Changing a nanobody's interface with a Halobacillus HPr domain-containing protein

The site on this HPr domain-containing protein from Halobacillus posed a mixed chemical problem. Its strands and loops set nonpolar side chains among charged ones and exposed backbone. A binder had to cover the greasy parts while giving any polar group it buried a partner to replace water.

The target sequence was: MNQLSSYQITLNRPLKTNQIMKVYKTISKNGCDLYLHQNQLIADAGHLPKLLSFFLFMNKEESFVMIIDGECVDDVYDEIKGEWQDHIAESTCRRKYNEDMVENETSILV

The starting nanobody was: QVQLQESGGGLVQPGGSLRLSCAASGTTISGNSFGWYRQAPGKERELVASILGKGLKLYAESVEGRFTISRDNVKNTLYLQMNSLKPEDTAMYYCRDDDTDSWGQGTQVTVSS

Computed backbone of the complex, before any changes:
């Protein structure tokens, strides 16, 4: 079942390199796509240099949006949240999309 | 070398419409992530709309239902259809290749009564 979800996340301190690498490894293992957005920054987490530079250049005092697209969205999100644990100040699901919406070229509000 | 050329900006009254175009060379729009960004005076540059490589579209909440991003893979051109324009849409609009961080020169959109 294809899923699409977006999450708004605020960090209370910067992620360590291994926590960022967990994102890359998790989506590679599960075959989901993951995108990160803040202001003018957009990163496809499947491209490691873009993933690393997103967290290097993001505004650490503002929230960012994480978008997960694939068949195991909840599992991917839970695994990442578990790795980031005490570095997350807030994490909320902004929107979940059903299978019909995903297959009809759904748009995400950010 | 990636080159992006925006066009279609101008002066329009509130409620009007404009269609922005971004012609790309040195890259292909199909299969890659491209977007429209805007910067109003005194503000940070912000995302307006983006098409991610697999076709997923992102929109800022402020433009929901009024703006439509699209692409023409044959012409290698990105579009932004802007309807029901408001004064707060006044900004310089930029086309961007989100994968390479390449920017166009920008096209001014001014919505004024």
């Amino acid at each position: 079942m294809n899923q699409l979800s977006s999450y708004q996340i605020t960090l209370n301190r910067p992620l360590k390199t291994n926590q960022i690498m967990k994102v890359y490894k998790t989506i590679s293992k599960n075959g989901c796509d993951l995108y990160l957005h803040q202001n003018q920054l957009i990163a496809d987490a499947g491209h490691l240099p873009k993933l690393l530079s997103f967290f290097l250049f993001m505004n650490k005092e503002e929230s960012f949006v994480m978008i997960i697209d694939g068949e195991c969205v909840d599992d991917v999100y839970d695994e990442i949240k578990g790795e980031w644990q005490d570095h997350i100040a807030e994490s909320t699901c902004r929107r979940k999309y059903n299978e019909d919406m995903v297959e009809n070229e759904t748009s995400i509000l950010v | 070398q990636v080159q992006l050329q925006e066009s279609g900006g101008g002066l329009v009254q509130p409620g009007g419409s404009l269609r922005l175009s971004c012609a790309a060379s040195g890259t292909t729009i199909s299969g890659n992530s491209f977007g429209w960004y805007r910067q109003a005076p005194g503000k940070e540059r912000e995302l307006v709309a983006s098409i991610l490589g697999k076709g997923l579209k992102l929109y800022a909440e402020s433009v929901e239902g009024r703006f439509t991003i699209s692409r023409d893979n044959v012409k290698n051109t990105l579009y932004l259809q802007m309807n029901s324009l408001k004064p707060e849409d006044t900004a310089m609009y930029y086309c961007r290749d989100d994968d390479t961080d390449s920017w166009g020169q920008g096209t001014q959109v001014t919505v004024s009564s």

Residues are numbered sequentially along each chain, without an antibody numbering scheme. All structures and binding effects here were model predictions, and experiments might show otherwise.

At the start, the binder's CDR2 lay along a target strand, with K57 and Y59 hydrogen bonding backbone to backbone with target I108, and Y59 also with V110. Binder L52, L56 and L58 touched the adjoining surface, while D101 in CDR3 paired with target K50. Each mutant was compared with the parent sequence, meaning the best design up to that point.

1. We began with K57L, which left predicted binding essentially unaffected. This CDR2 lysine had formed a salt bridge with target E105. Leucine gave that up, kept the contact with S107 and the backbone bond to I108, and added packing and a backbone bond at T106. The salt bridge therefore seemed replaceable. The parent sequence stayed.

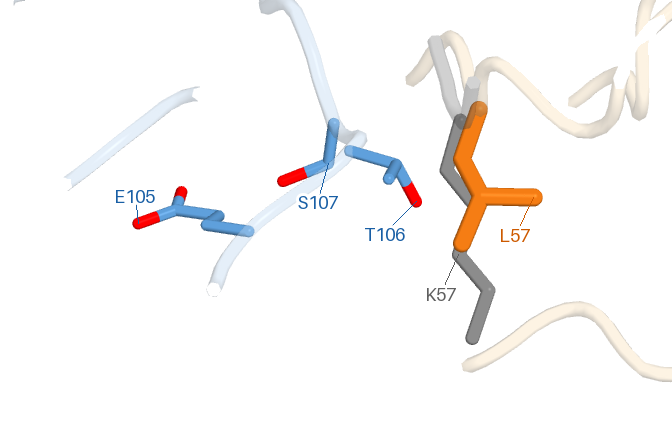
K57L beside target E105, T106 and S107, with the old side chain gray, the new one orange and target residues blue. Throughout, dashed lines are the polar contacts of just the one model drawn; the text follows the consensus of the predictions, so the two can differ.

2. Predicted affinity after L58K was greatly reduced. This CDR2 leucine had rested against target I67, I108 and V110, and with lysine no reliable complex emerged. Placing a charge among those nonpolar side chains probably cost too much, and the change was dropped.

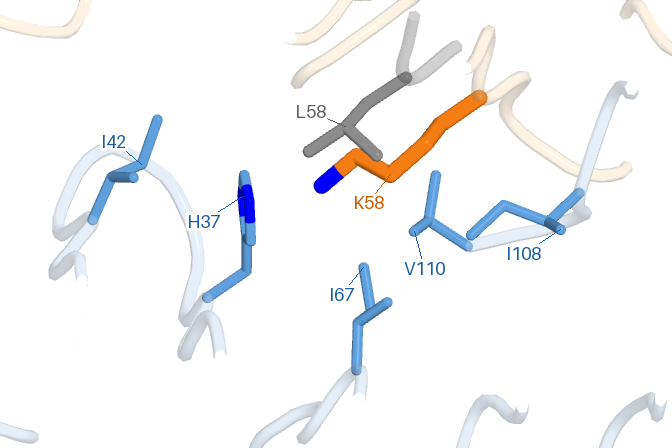
L58K with target H37, I42, I67, I108 and V110.

3. Carrying S30G, the binder was predicted to bind about as well as the parent sequence. Neither residue at this CDR1 position made lasting contact with the target. The salt bridge from binder K57 to target E105 disappeared, again at no evident cost. The change was not kept.

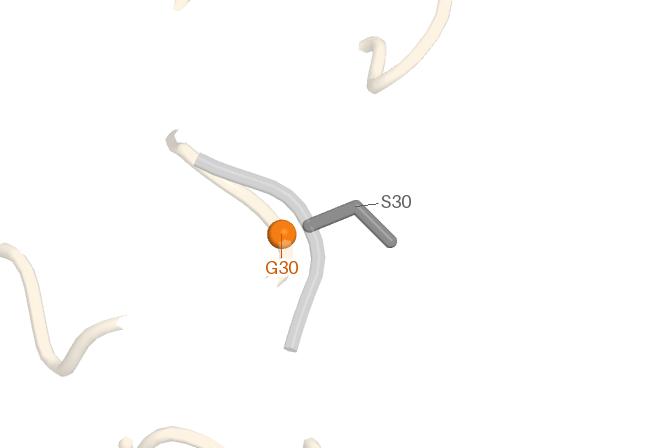
S30G, with no target residue near enough to be drawn.

4. Next came L56Q, K57Y and Y59R together, and modelled binding was diminished. Binder position 56 traded nonpolar contacts with target L4 and I108 for packing and a hydrogen bond at D69. Positions 57 and 59 kept their backbone bonds, although the E105 salt bridge went. Binder L58 lost target V110, while binder E61 gained a backbone bond to it. Lost nonpolar packing was a plausible cause, but no single change could be blamed, and all were discarded.

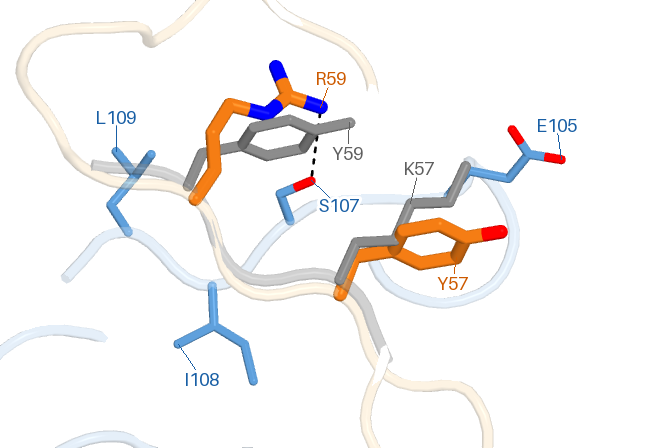
Y59R and K57Y with target E105, S107, I108 and L109.

5. With L58G, predicted affinity was reduced. Glycine lost target I67 and only grazed I108 and V110. Nearby contacts rearranged, with binder L47 shifting from target I42 to V110 and binder L52 reaching I42. This apparently could not make up for the missing side chain, so leucine stayed.

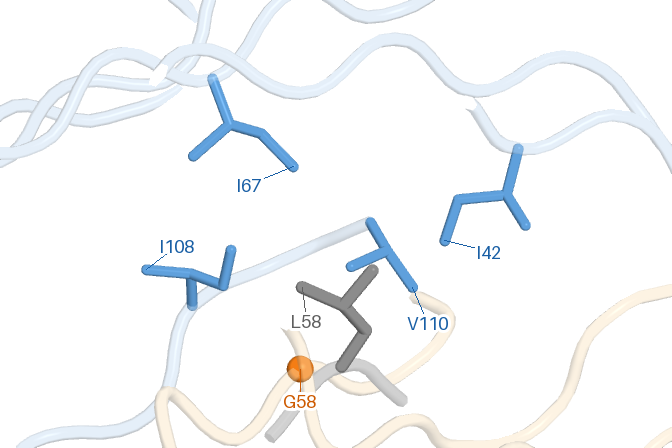
L58G with target I42, I67, I108 and V110.

6. The mutant carrying T28I, G53P and K57I was roughly level with the parent sequence in computed binding. Binder positions 28 and 53 had no persistent target contact before or after. I57 exchanged the E105 salt bridge for a backbone bond to target T106, much as leucine had. Elsewhere, binder L56 lost target I108, and binder D101 lost its pairing with K50. None of the changes was retained.

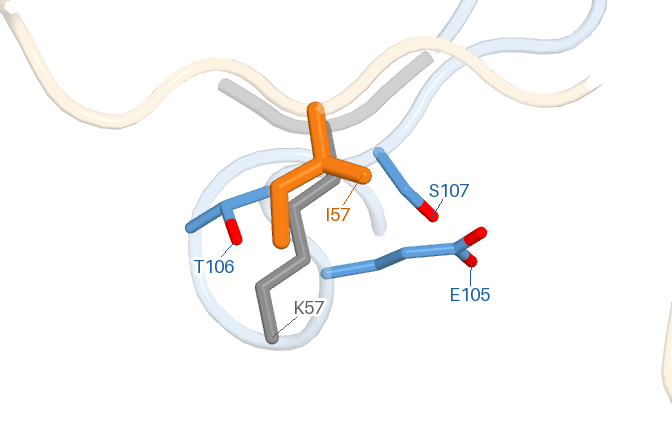
K57I with target E105, T106 and S107.

7. We then examined L58F, and predicted binding was sharply diminished. Leucine's fit against target I67, I108 and V110 gave way to a complex that could not be placed with confidence. Phenylalanine is also nonpolar, so its large, rigid ring was the likely difficulty. The parent sequence stood.

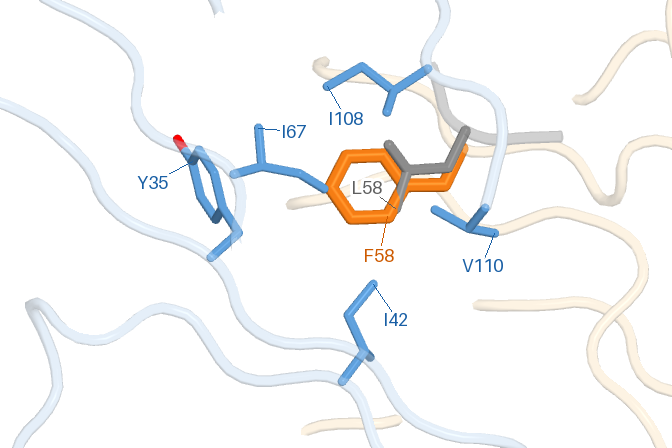
L58F with target Y35, I42, I67, I108 and V110.

8. After L56S, expected affinity fell steeply. Binder L56 had covered target L4 and I108, and the serine mutant had no dependable pose. A small hydroxyl-bearing side chain presumably could not replace that nonpolar cover. It was set aside.

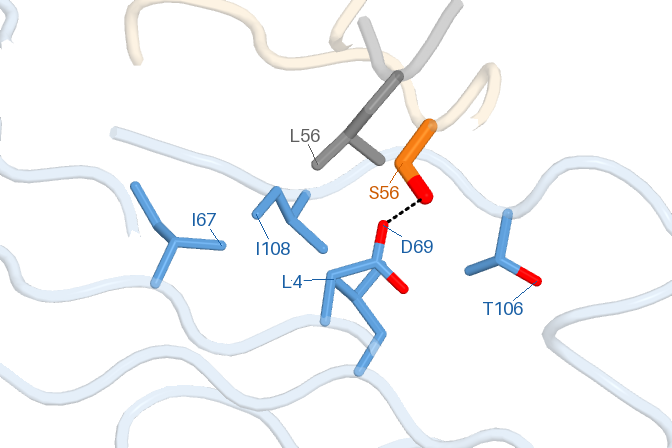
L56S with target L4, I67, D69, T106 and I108.

9. Carrying L52W, the binder was impaired in predicted binding. This CDR2 leucine had leaned on the ring of target Y35. Tryptophan may have been too bulky there, although its uncertain pose left no contacts to confirm that. Leucine remained.

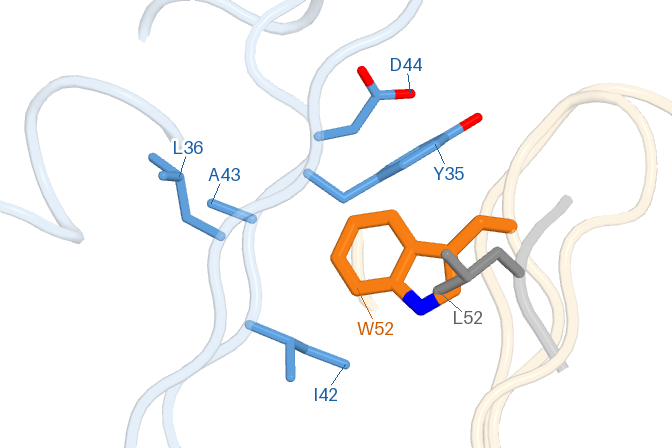
L52W with target Y35, L36, I42, A43 and D44.

10. G31K, L52M and K57L were examined together, and modelled binding was enhanced. Binder position 31 still made no regular contact. M52 kept target Y35 and also reached I42, while L57 packed against target E105 and S107 and added the T106 backbone bond. Binder L58 gained target I42 as L47 lost it, and L56 lost I108. Since K57L alone had been neutral, flexible methionine was an attractive explanation, but it was never isolated. This mutant became the parent sequence.

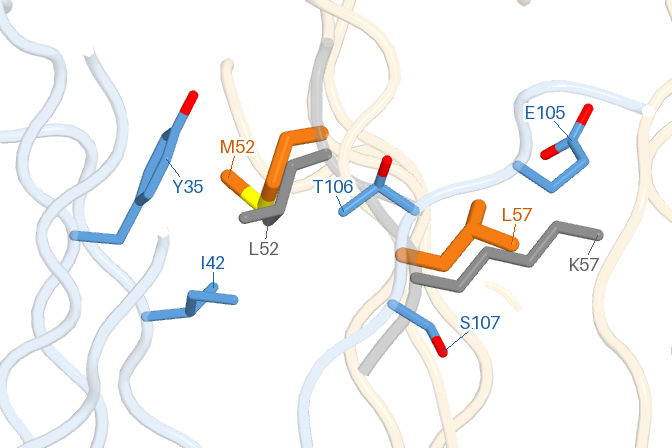
K57L and L52M with target Y35, I42, E105, T106 and S107.

11. Predicted affinity after L56S in this new background was greatly reduced. Leucine had been touching target L4, Y35 and T106. Serine retained only Y35, to which it hydrogen bonded, and binder K54 and L57 lost packing on target D33 and S107, respectively. The new bond seemed a poor substitute for leucine's broad contact, so L56 stayed.

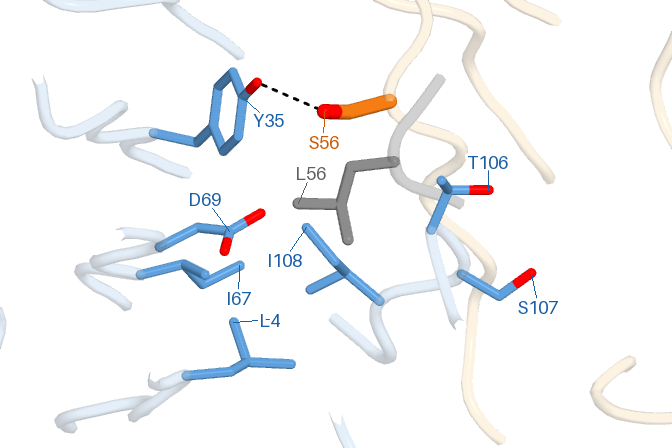
L56S with target L4, Y35, I67, D69, T106, S107 and I108.

12. Carrying L58I, the binder was predicted to outperform the parent sequence. Leucine had been contacting target I42 and V110, whereas isoleucine contacted I67 and V110. Binder E61, in the framework, also gained salt bridges to target R94 and R95. The two side chains are the same size, which suggested that branching nearer the backbone suited this surface. I58 was carried forward.

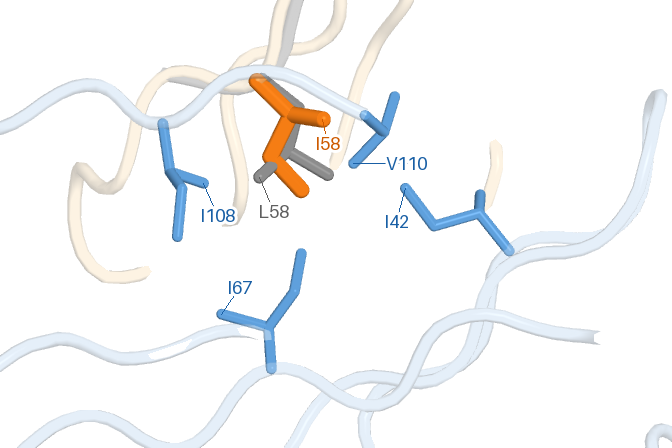
L58I with target I42, I67, I108 and V110.

13. We turned to D98L in CDR3, which enhanced computed binding. Both residues packed against target I42 and hydrogen bonded through their backbone to K50, but leucine probably made a better neighbor for I42 than a carboxylate did. Binder I58 gained I42, binder D99 added a backbone bond to K50, and binder Y37 replaced R96 in bonding to the target Q40 backbone. This mutant became the parent sequence.

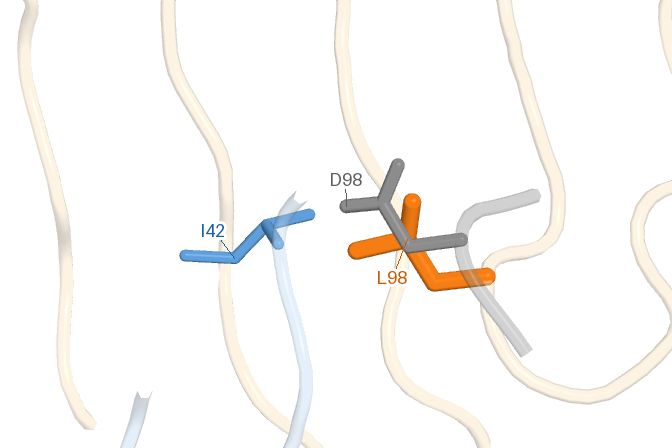
D98L beside target I42.

14. After the reversal I58L, predicted affinity was reduced. Leucine kept target I42 and V110 but touched I108 in place of I67. Binder E61 lost its salt bridge to target R94, although binder R96 regained the Q40 backbone. This supported the preference for isoleucine in a second background, and I58 stayed.

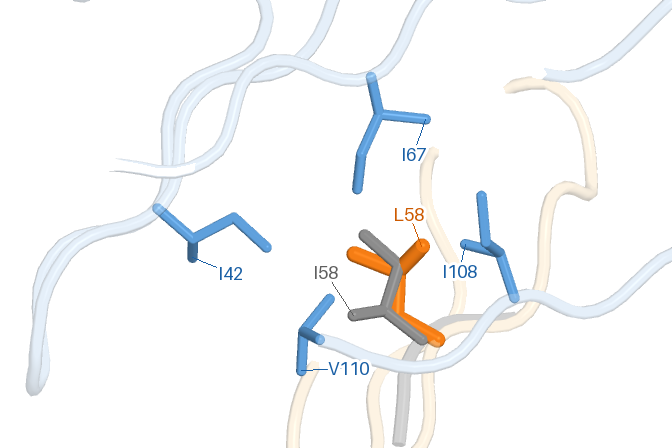
I58L with target I42, I67, I108 and V110.

15. Carrying S50W, the binder was impaired in modelled binding. This CDR2 serine had made no stable target contact. Tryptophan reached target I42, but binder I58 lost I42 while gaining I108, and binder L47 and E61 lost target H37 and L109, respectively. The ring seemed to disturb more packing than it supplied, and it was not adopted.

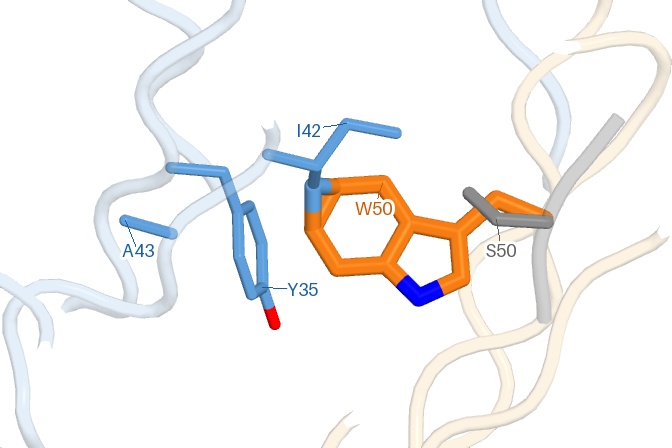
S50W with target Y35, I42 and A43.

16. T28L, I29V and F34M were examined as a group, and predicted binding was little affected. None of these CDR1 positions held a contact with the target before or after, which fitted the outcome. The parent sequence was retained.

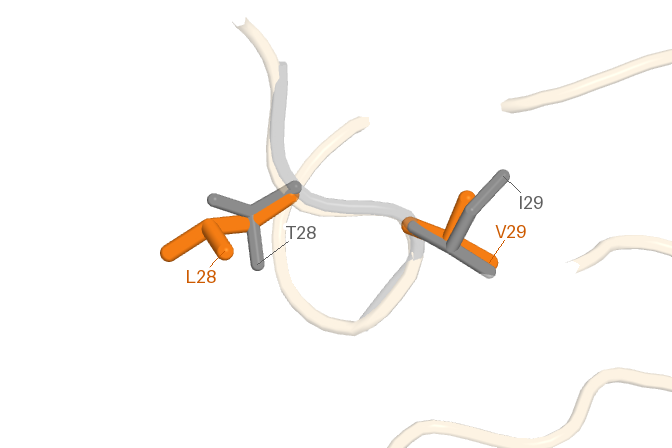
T28L and I29V, with no target residue near enough to be drawn.

17. Expected affinity after M52K was greatly reduced. Methionine had spanned target Y35 and I42, and lysine yielded no trustworthy pose. The two are similarly long and flexible, so the charge was the likely problem. M52 stayed.

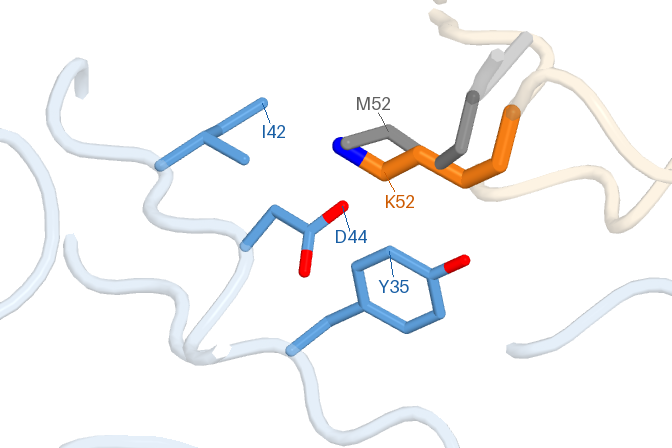
M52K with target Y35, I42 and D44.

The best design overall was mutant 13, which carried G31K, L52M, K57L, L58I and D98L. Its interface was modelled with confidence, and its predicted binding was far better than that of the starting nanobody.

Its sequence was: QVQLQESGGGLVQPGGSLRLSCAASGTTISKNSFGWYRQAPGKERELVASIMGKGLLIYAESVEGRFTISRDNVKNTLYLQMNSLKPEDTAMYYCRDLDTDSWGQGTQVTVSS

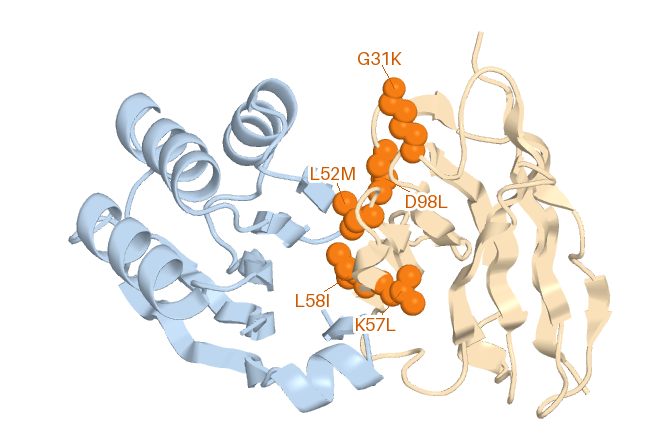
The whole final complex, with the target pale blue, the binder pale orange and side chains that differ from the start as orange spheres.

For this target, the predictions favored a CDR2 whose backbone paired with target T106, I108 and V110 through binder positions 57 and 59, flanked by well-fitted nonpolar side chains. Position 58 did best with isoleucine against target I42, I67 and V110. Position 56 favored leucine over target L4, Y35, T106 and I108, and position 98 favored leucine beside I42. Position 52 accommodated leucine or methionine against Y35, while 57 tolerated lysine, leucine or isoleucine.

Around that core, the best model kept salt bridges from binder K54 to target D33 and D44, from E61 to R94, and from D101 to K50, though none was tested by changing the binder residue. The predictions argued against lysine at 52 or 58, large rings at 50, 52 or 58, and shrinking 56 to serine or 58 to glycine. Changes confined to CDR1 made little predicted difference.